Interviewer: The target is the RING-H2 finger protein ATL48 from Acorus gramineus: MENGLSNMELERISVSFFSCESTMTTTMMEDLECAICLENMEIGDQYRVLPICGHWFHDHCIVTWLTKSRTCPLCRASAVAIAIDDIV

The starting design is an antibody Fv, each chain numbered sequentially: VH: QVQLQQSGPEDVKPGASVKISCKASGYSITKGLIPWNWVKQSPGKGLEWLAHIFYAGDTIYNPSLKSRATLTVDKSSSTVYLELRSLTSEDSSVYYCARTDLLSDPEGMDYWGQGTTVTVSS VL: DIVMTQTPSSLPVSLGDQASISCRSSQSLLSENGDNDLEWYLQKPGQSPKLLIYKASNRFSGVPDRFSGSGSGTDFTLKISRVEAEDLGIYYCFQIYSFPFTFGAGTKLELK

How does it sit?

Designer: Heavy Leu33 rests against target Ile36, Trp65 and Pro73, with neighbouring heavy loops covering target Leu38 and Leu74. The light chain meets target Ser69 through Ser78, surrounding Arg76. All structures and outcomes here are computed, not measured.

Interviewer: The first trial is light Asn33Asp. The asparagine hydrogen-bonds to target Ser69 and the Arg70 backbone. Should I expect a boost in binding?

Designer: No, expect essentially no change. Aspartate keeps both bonds and nestles against Ser69, so the similar shape apparently serves with or without a charge.

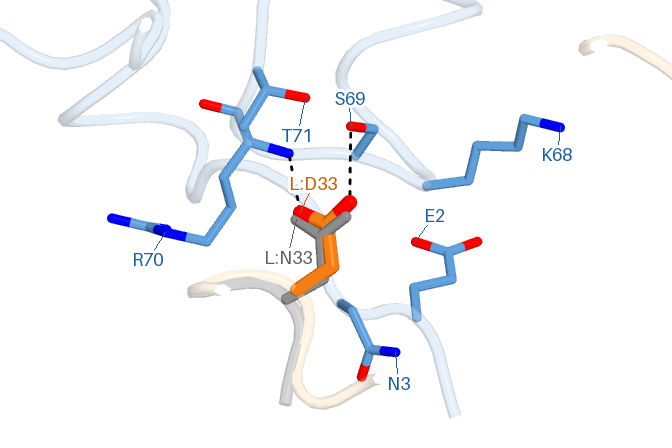
Light Asn33Asp near target Ser69 and Arg70, with the old side chain gray, the new one orange and target residues blue. In every panel, a dashed line is a polar contact in that particular model; only those that persist from model to model count as bonds in the text.

Interviewer: Heavy Phe54 lies against target Leu74. Does heavy Phe54Tyr bind more tightly or more loosely than the running best?

Designer: More loosely, by prediction. Tyrosine keeps Leu74 and hydrogen-bonds to the target's Pro73 backbone, while heavy Leu102 gains a backbone bond to target Lys68. Perhaps accommodating the hydroxyl costs more than those bonds repay.

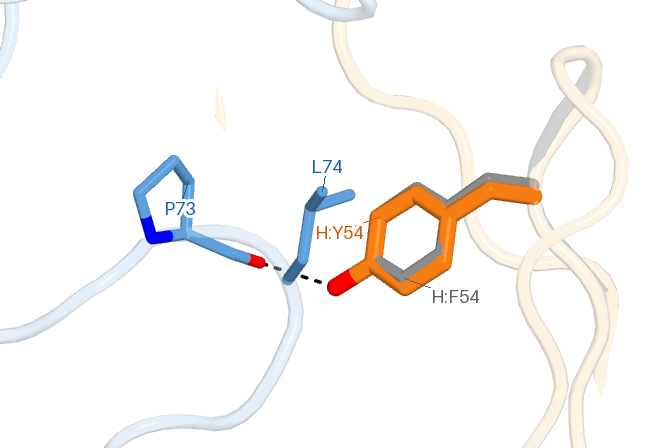
Heavy Phe54Tyr beside target Pro73 and Leu74.

Interviewer: Next is heavy Leu33Asn + light Glu32Arg + light Phe99Met. The leucine touches target Ile36, Trp65 and Pro73; the glutamate, Arg70, Thr71 and Ser78; the phenylalanine, Cys75 and Arg76. Stronger or weaker?

Designer: Much weaker in the prediction, which finds no reliable placement for the antibody. A polar group on a hydrophobic patch, a positive charge near arginine and a lost ring could each hurt, but their effects cannot be separated.

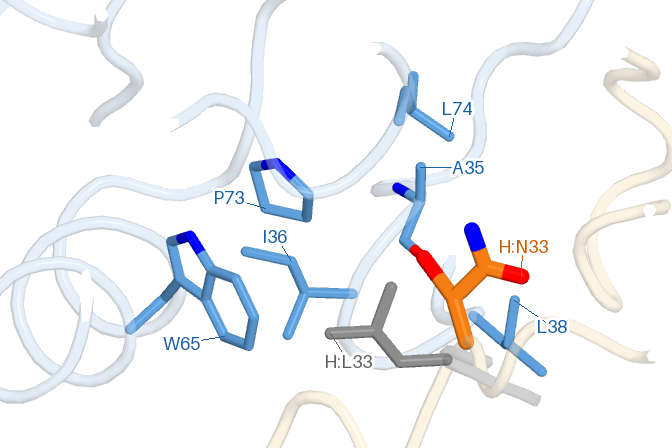
Heavy Leu33Asn with target Ile36, Trp65 and Pro73.

Interviewer: Take heavy Tyr55Arg + light Asn33Asp + light Tyr97Asp. Heavy Tyr55 contacts target Leu38, light Asn33 bonds to target Ser69 and Arg70, and light Tyr97 grazes target Arg76. How does the favourability of binding change?

Designer: It is predicted to go down. The arginine keeps Leu38 and forms a salt bridge with target Glu33, both aspartates roughly preserve their predecessors' contacts, and heavy Leu33 picks up target Ala35. However, light Asp37 loses its salt bridge to target Arg76, which may matter. Light Asn33Asp is neutral alone, so suspicion falls on the other substitutions or the combination.

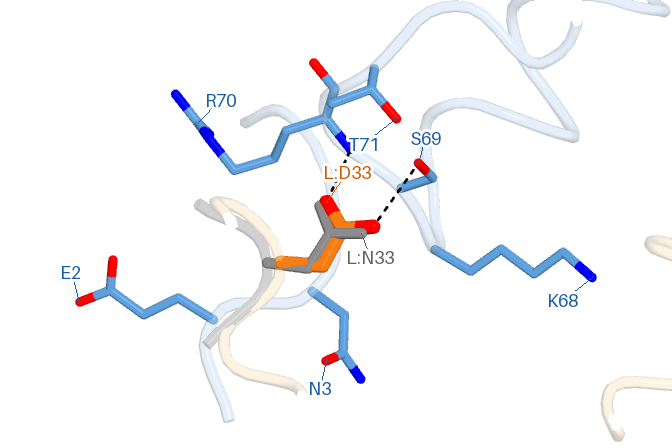
Light Asn33Asp with target Lys68, Ser69, Arg70 and Thr71.

Interviewer: Heavy Leu33Phe alone replaces the leucine against target Ile36, Trp65 and Pro73. Is this a poorer binder than the running best?

Designer: Yes, a far poorer one as modelled, with no dependable binding arrangement. Phenylalanine is hydrophobic too, so I infer that shape matters here and the ring is too bulky.

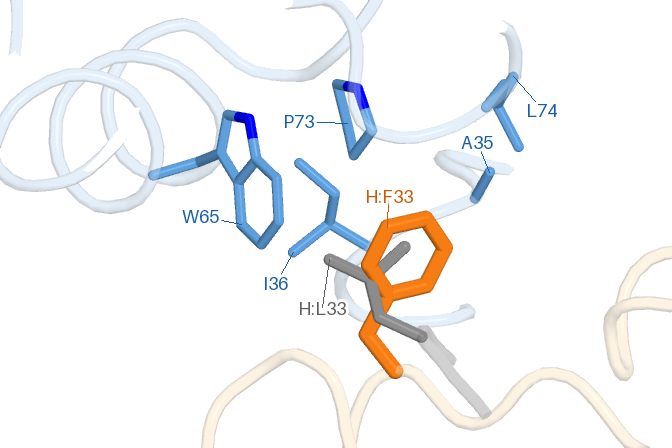
Heavy Leu33Phe among target Ile36, Trp65 and Pro73.

Interviewer: Light Gly34 makes no lasting contact with the target. Would light Gly34Leu outcompete the running best?

Designer: Yes, the prediction says it would, and it becomes the running best. The leucine only brushes target Asn3, which explains little. Replacing a flexible glycine may steady the loop carrying light Glu32 and Asn33.

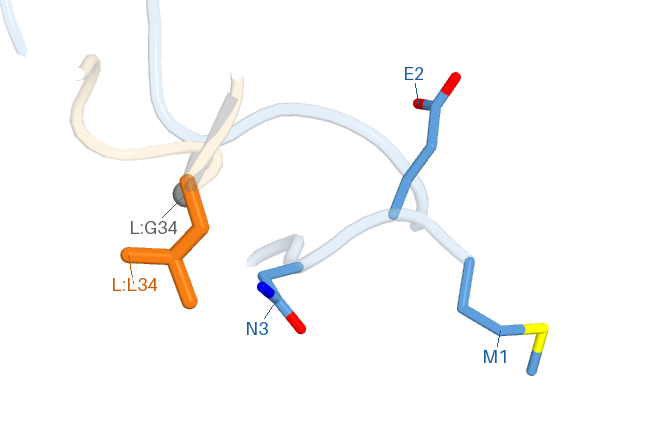
Light Gly34Leu near target Met1, Glu2 and Asn3.

Interviewer: Heavy Leu103 leans on target Trp65. Should I expect heavy Leu103Trp to boost binding?

Designer: Yes, a boost is predicted, and it joins light Gly34Leu in the running best. Tryptophan spreads across target Thr64, Trp65 and Lys68, so this helix face seems to have room for a broad ring. Salt bridges also appear from heavy Glu107 to target Lys68 and from light Glu32 to target Arg70.

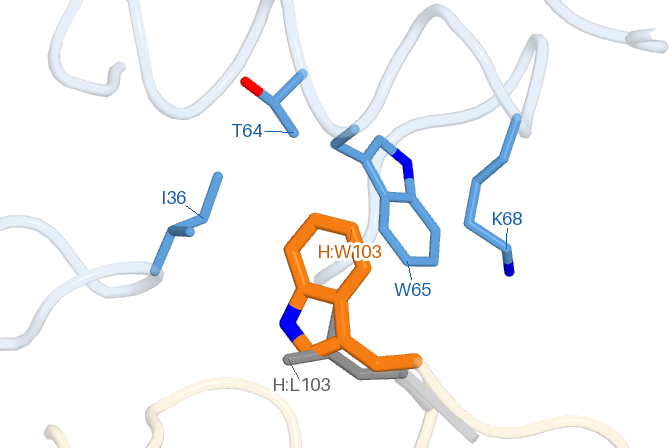
Heavy Leu103Trp with target Thr64, Trp65 and Lys68.

Interviewer: Heavy Phe54Trp changes the ring on target Leu74. Tighter or looser than the running best?

Designer: Much looser, according to the model. Tryptophan still touches Leu74, and heavy Trp103 reaches target Ile36, but light Glu32 loses its bridge to target Arg70. The larger ring may nudge the whole antibody out of position.

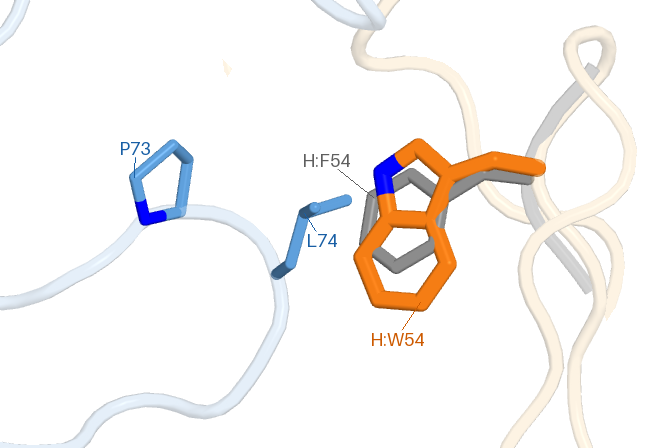
Heavy Phe54Trp beside target Pro73 and Leu74.

Interviewer: And heavy Phe54Val, at that same contact with target Leu74: stronger or weaker?

Designer: Weaker, as computed. Valine maintains the contact, but the light chain loses both the Glu32 bridge to target Arg70 and a backbone hydrogen bond from its Asn33 to target Asn3. Valine probably fills the space less completely than phenylalanine.

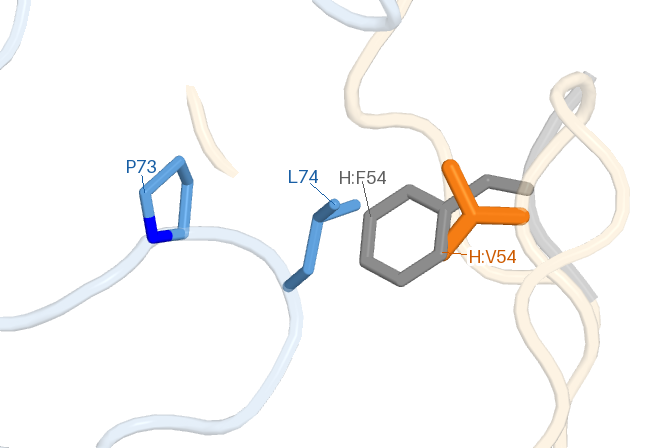
Heavy Phe54Val next to target Pro73 and Leu74.

Interviewer: Heavy Asp58 also touches target Leu74. How does heavy Asp58Glu affect the favourability of binding?

Designer: It is predicted to be practically unaffected, so aspartate stays. Glutamate keeps Leu74 and extends to hydrogen-bond with target His55. That bond may merely offset the cost of ordering a longer side chain.

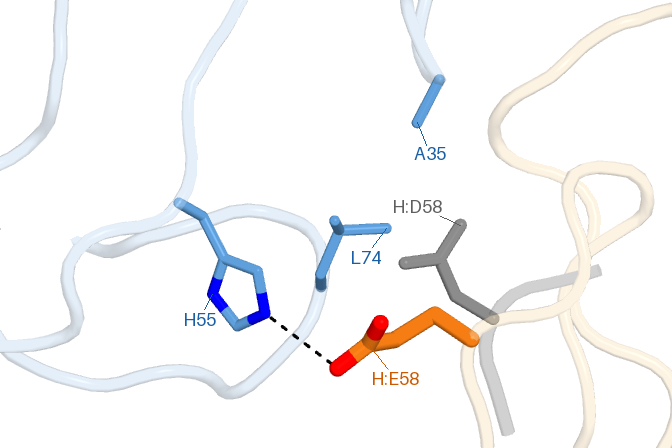
Heavy Asp58Glu with target Ala35, His55 and Leu74.

Interviewer: Heavy Phe54Ser puts a small polar residue where the ring meets target Leu74. Is it a poorer binder than the running best?

Designer: Yes, it is expected to be far poorer. Serine makes no persistent target contact, and the bridge from light Glu32 to target Arg70 disappears. With larger, smaller and more polar replacements all losing, the site seems to require phenylalanine's particular size and nonpolar surface.

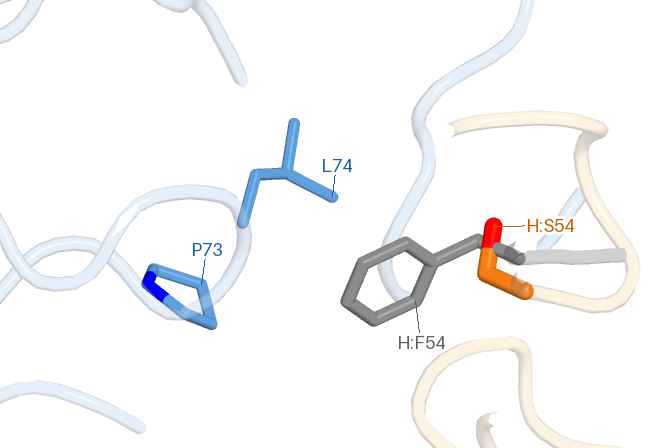
Heavy Phe54Ser near target Pro73 and Leu74.

Interviewer: Consider heavy Leu33Ile + light Tyr97Arg + light Phe99Tyr. The leucine meets target Ile36, Trp65 and Pro73, the tyrosine skims Arg76, and the phenylalanine covers Cys75 and Arg76. Would this outcompete the running best?

Designer: No, it is predicted to lose heavily. The isoleucine and new tyrosine retain their predecessors' partners, and heavy Phe54 adds target Pro73. The arginine finds no stable partner, and light Glu32's bridge to target Arg70 goes. Repulsion from target Arg76 or subtly altered packing could be responsible, but no substitution is isolated.

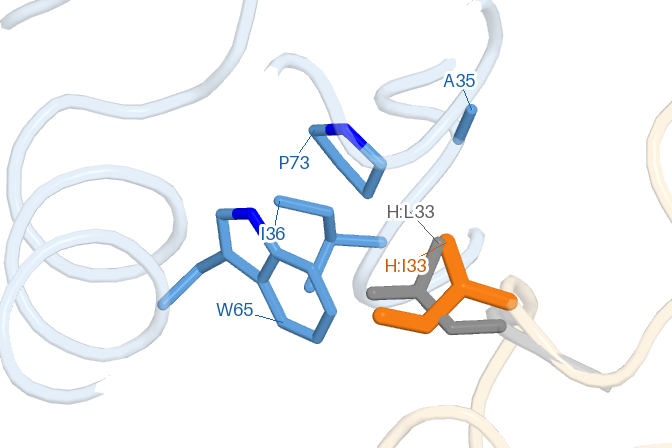
Heavy Leu33Ile among target Ile36, Trp65 and Pro73.

Interviewer: Light Asn33Asp returns on the current running best, where the asparagine bonds to target Asn3, Ser69 and Arg70. Should I expect a boost?

Designer: No, expect about the same binding, so asparagine remains. Aspartate reproduces every contact, again suggesting that hydrogen bonding counts for more than charge here.

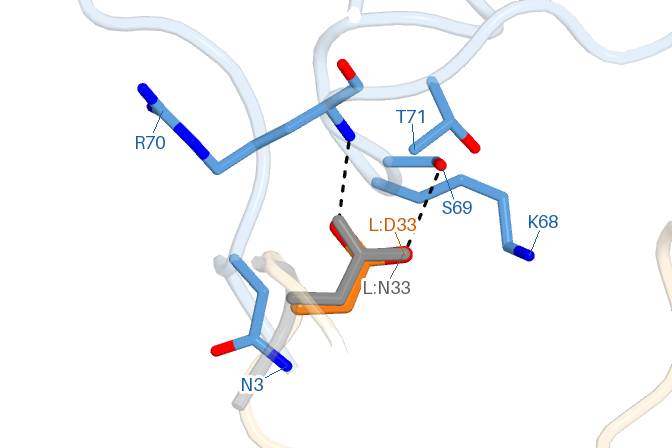
Light Asn33Asp with target Asn3, Ser69 and Arg70.

Interviewer: Now heavy Trp36Tyr + heavy Tyr55Pro + heavy Glu107Gln. The tryptophan has no regular target contact, the tyrosine touches target Leu38, and the glutamate pairs with target Lys68. Tighter or looser?

Designer: Tighter, by prediction, and all three enter the running best. Heavy Tyr36 stays clear of the target, the proline keeps Leu38, and the glutamine only grazes Lys68, so that salt bridge is dispensable in this combination. The contacts do not explain the gain. Proline might stiffen its loop, but no single substitution can take the credit.

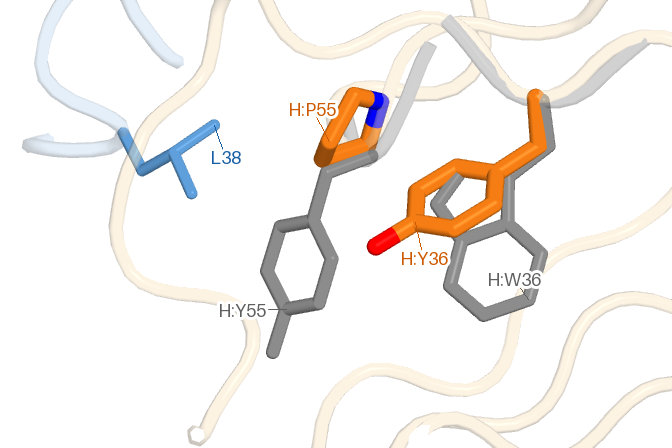
Heavy Tyr55Pro and heavy Trp36Tyr, with target Leu38.

Interviewer: Light Asp35 has no consistent partner on the target. Is light Asp35Ser stronger or weaker?

Designer: Neither; the predictions are about equal, and aspartate is kept. Serine also stays out of contact, which probably explains the indifference.

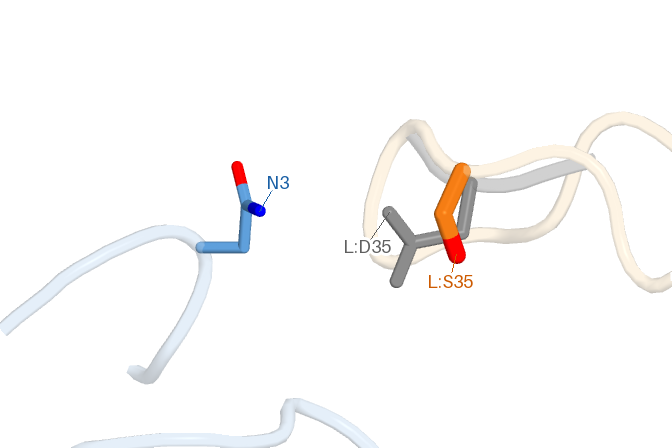
Light Asp35Ser near target Asn3.

Interviewer: Which design is best overall?

Designer: The one carrying light Gly34Leu + heavy Leu103Trp + heavy Trp36Tyr + heavy Tyr55Pro + heavy Glu107Gln. It is predicted to bind far better than the start, with a confidently modelled interface.

Its sequences are: VH: QVQLQQSGPEDVKPGASVKISCKASGYSITKGLIPYNWVKQSPGKGLEWLAHIFPAGDTIYNPSLKSRATLTVDKSSSTVYLELRSLTSEDSSVYYCARTDLWSDPQGMDYWGQGTTVTVSS VL: DIVMTQTPSSLPVSLGDQASISCRSSQSLLSENLDNDLEWYLQKPGQSPKLLIYKASNRFSGVPDRFSGSGSGTDFTLKISRVEAEDLGIYYCFQIYSFPFTFGAGTKLELK

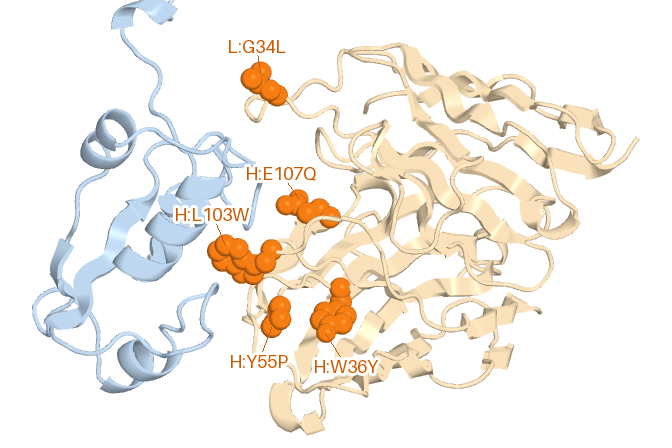
The whole final complex, with the target pale blue, the binder pale orange and side chains that differ from the start as orange spheres.

Interviewer: What does this target want from a binder?

Designer: The predictions favour hydrophobic side chains of the appropriate size on the heavy chain: leucine at 33 against target Ile36, Trp65 and Pro73, phenylalanine at 54 against Leu74, and tryptophan at 103 across Thr64, Trp65 and Lys68. Heavy Pro55 suits target Leu38, at least alongside heavy Tyr36 and Gln107.

On the light chain, the favoured design pairs Glu32 and Asp37 with target Arg70 and Arg76, and sets Phe99 and Phe101 against that same Arg76. Light position 33 accepts asparagine or aspartate for hydrogen bonding, and light 34 prefers leucine to glycine.

The predictions argue against phenylalanine at heavy 33, against changing the size or polarity of heavy Phe54 and, more tentatively, against positive charges near the target's arginines. They also caution against judging by added polar contacts: a new hydrogen bond or salt bridge can accompany unchanged or weaker modelled binding.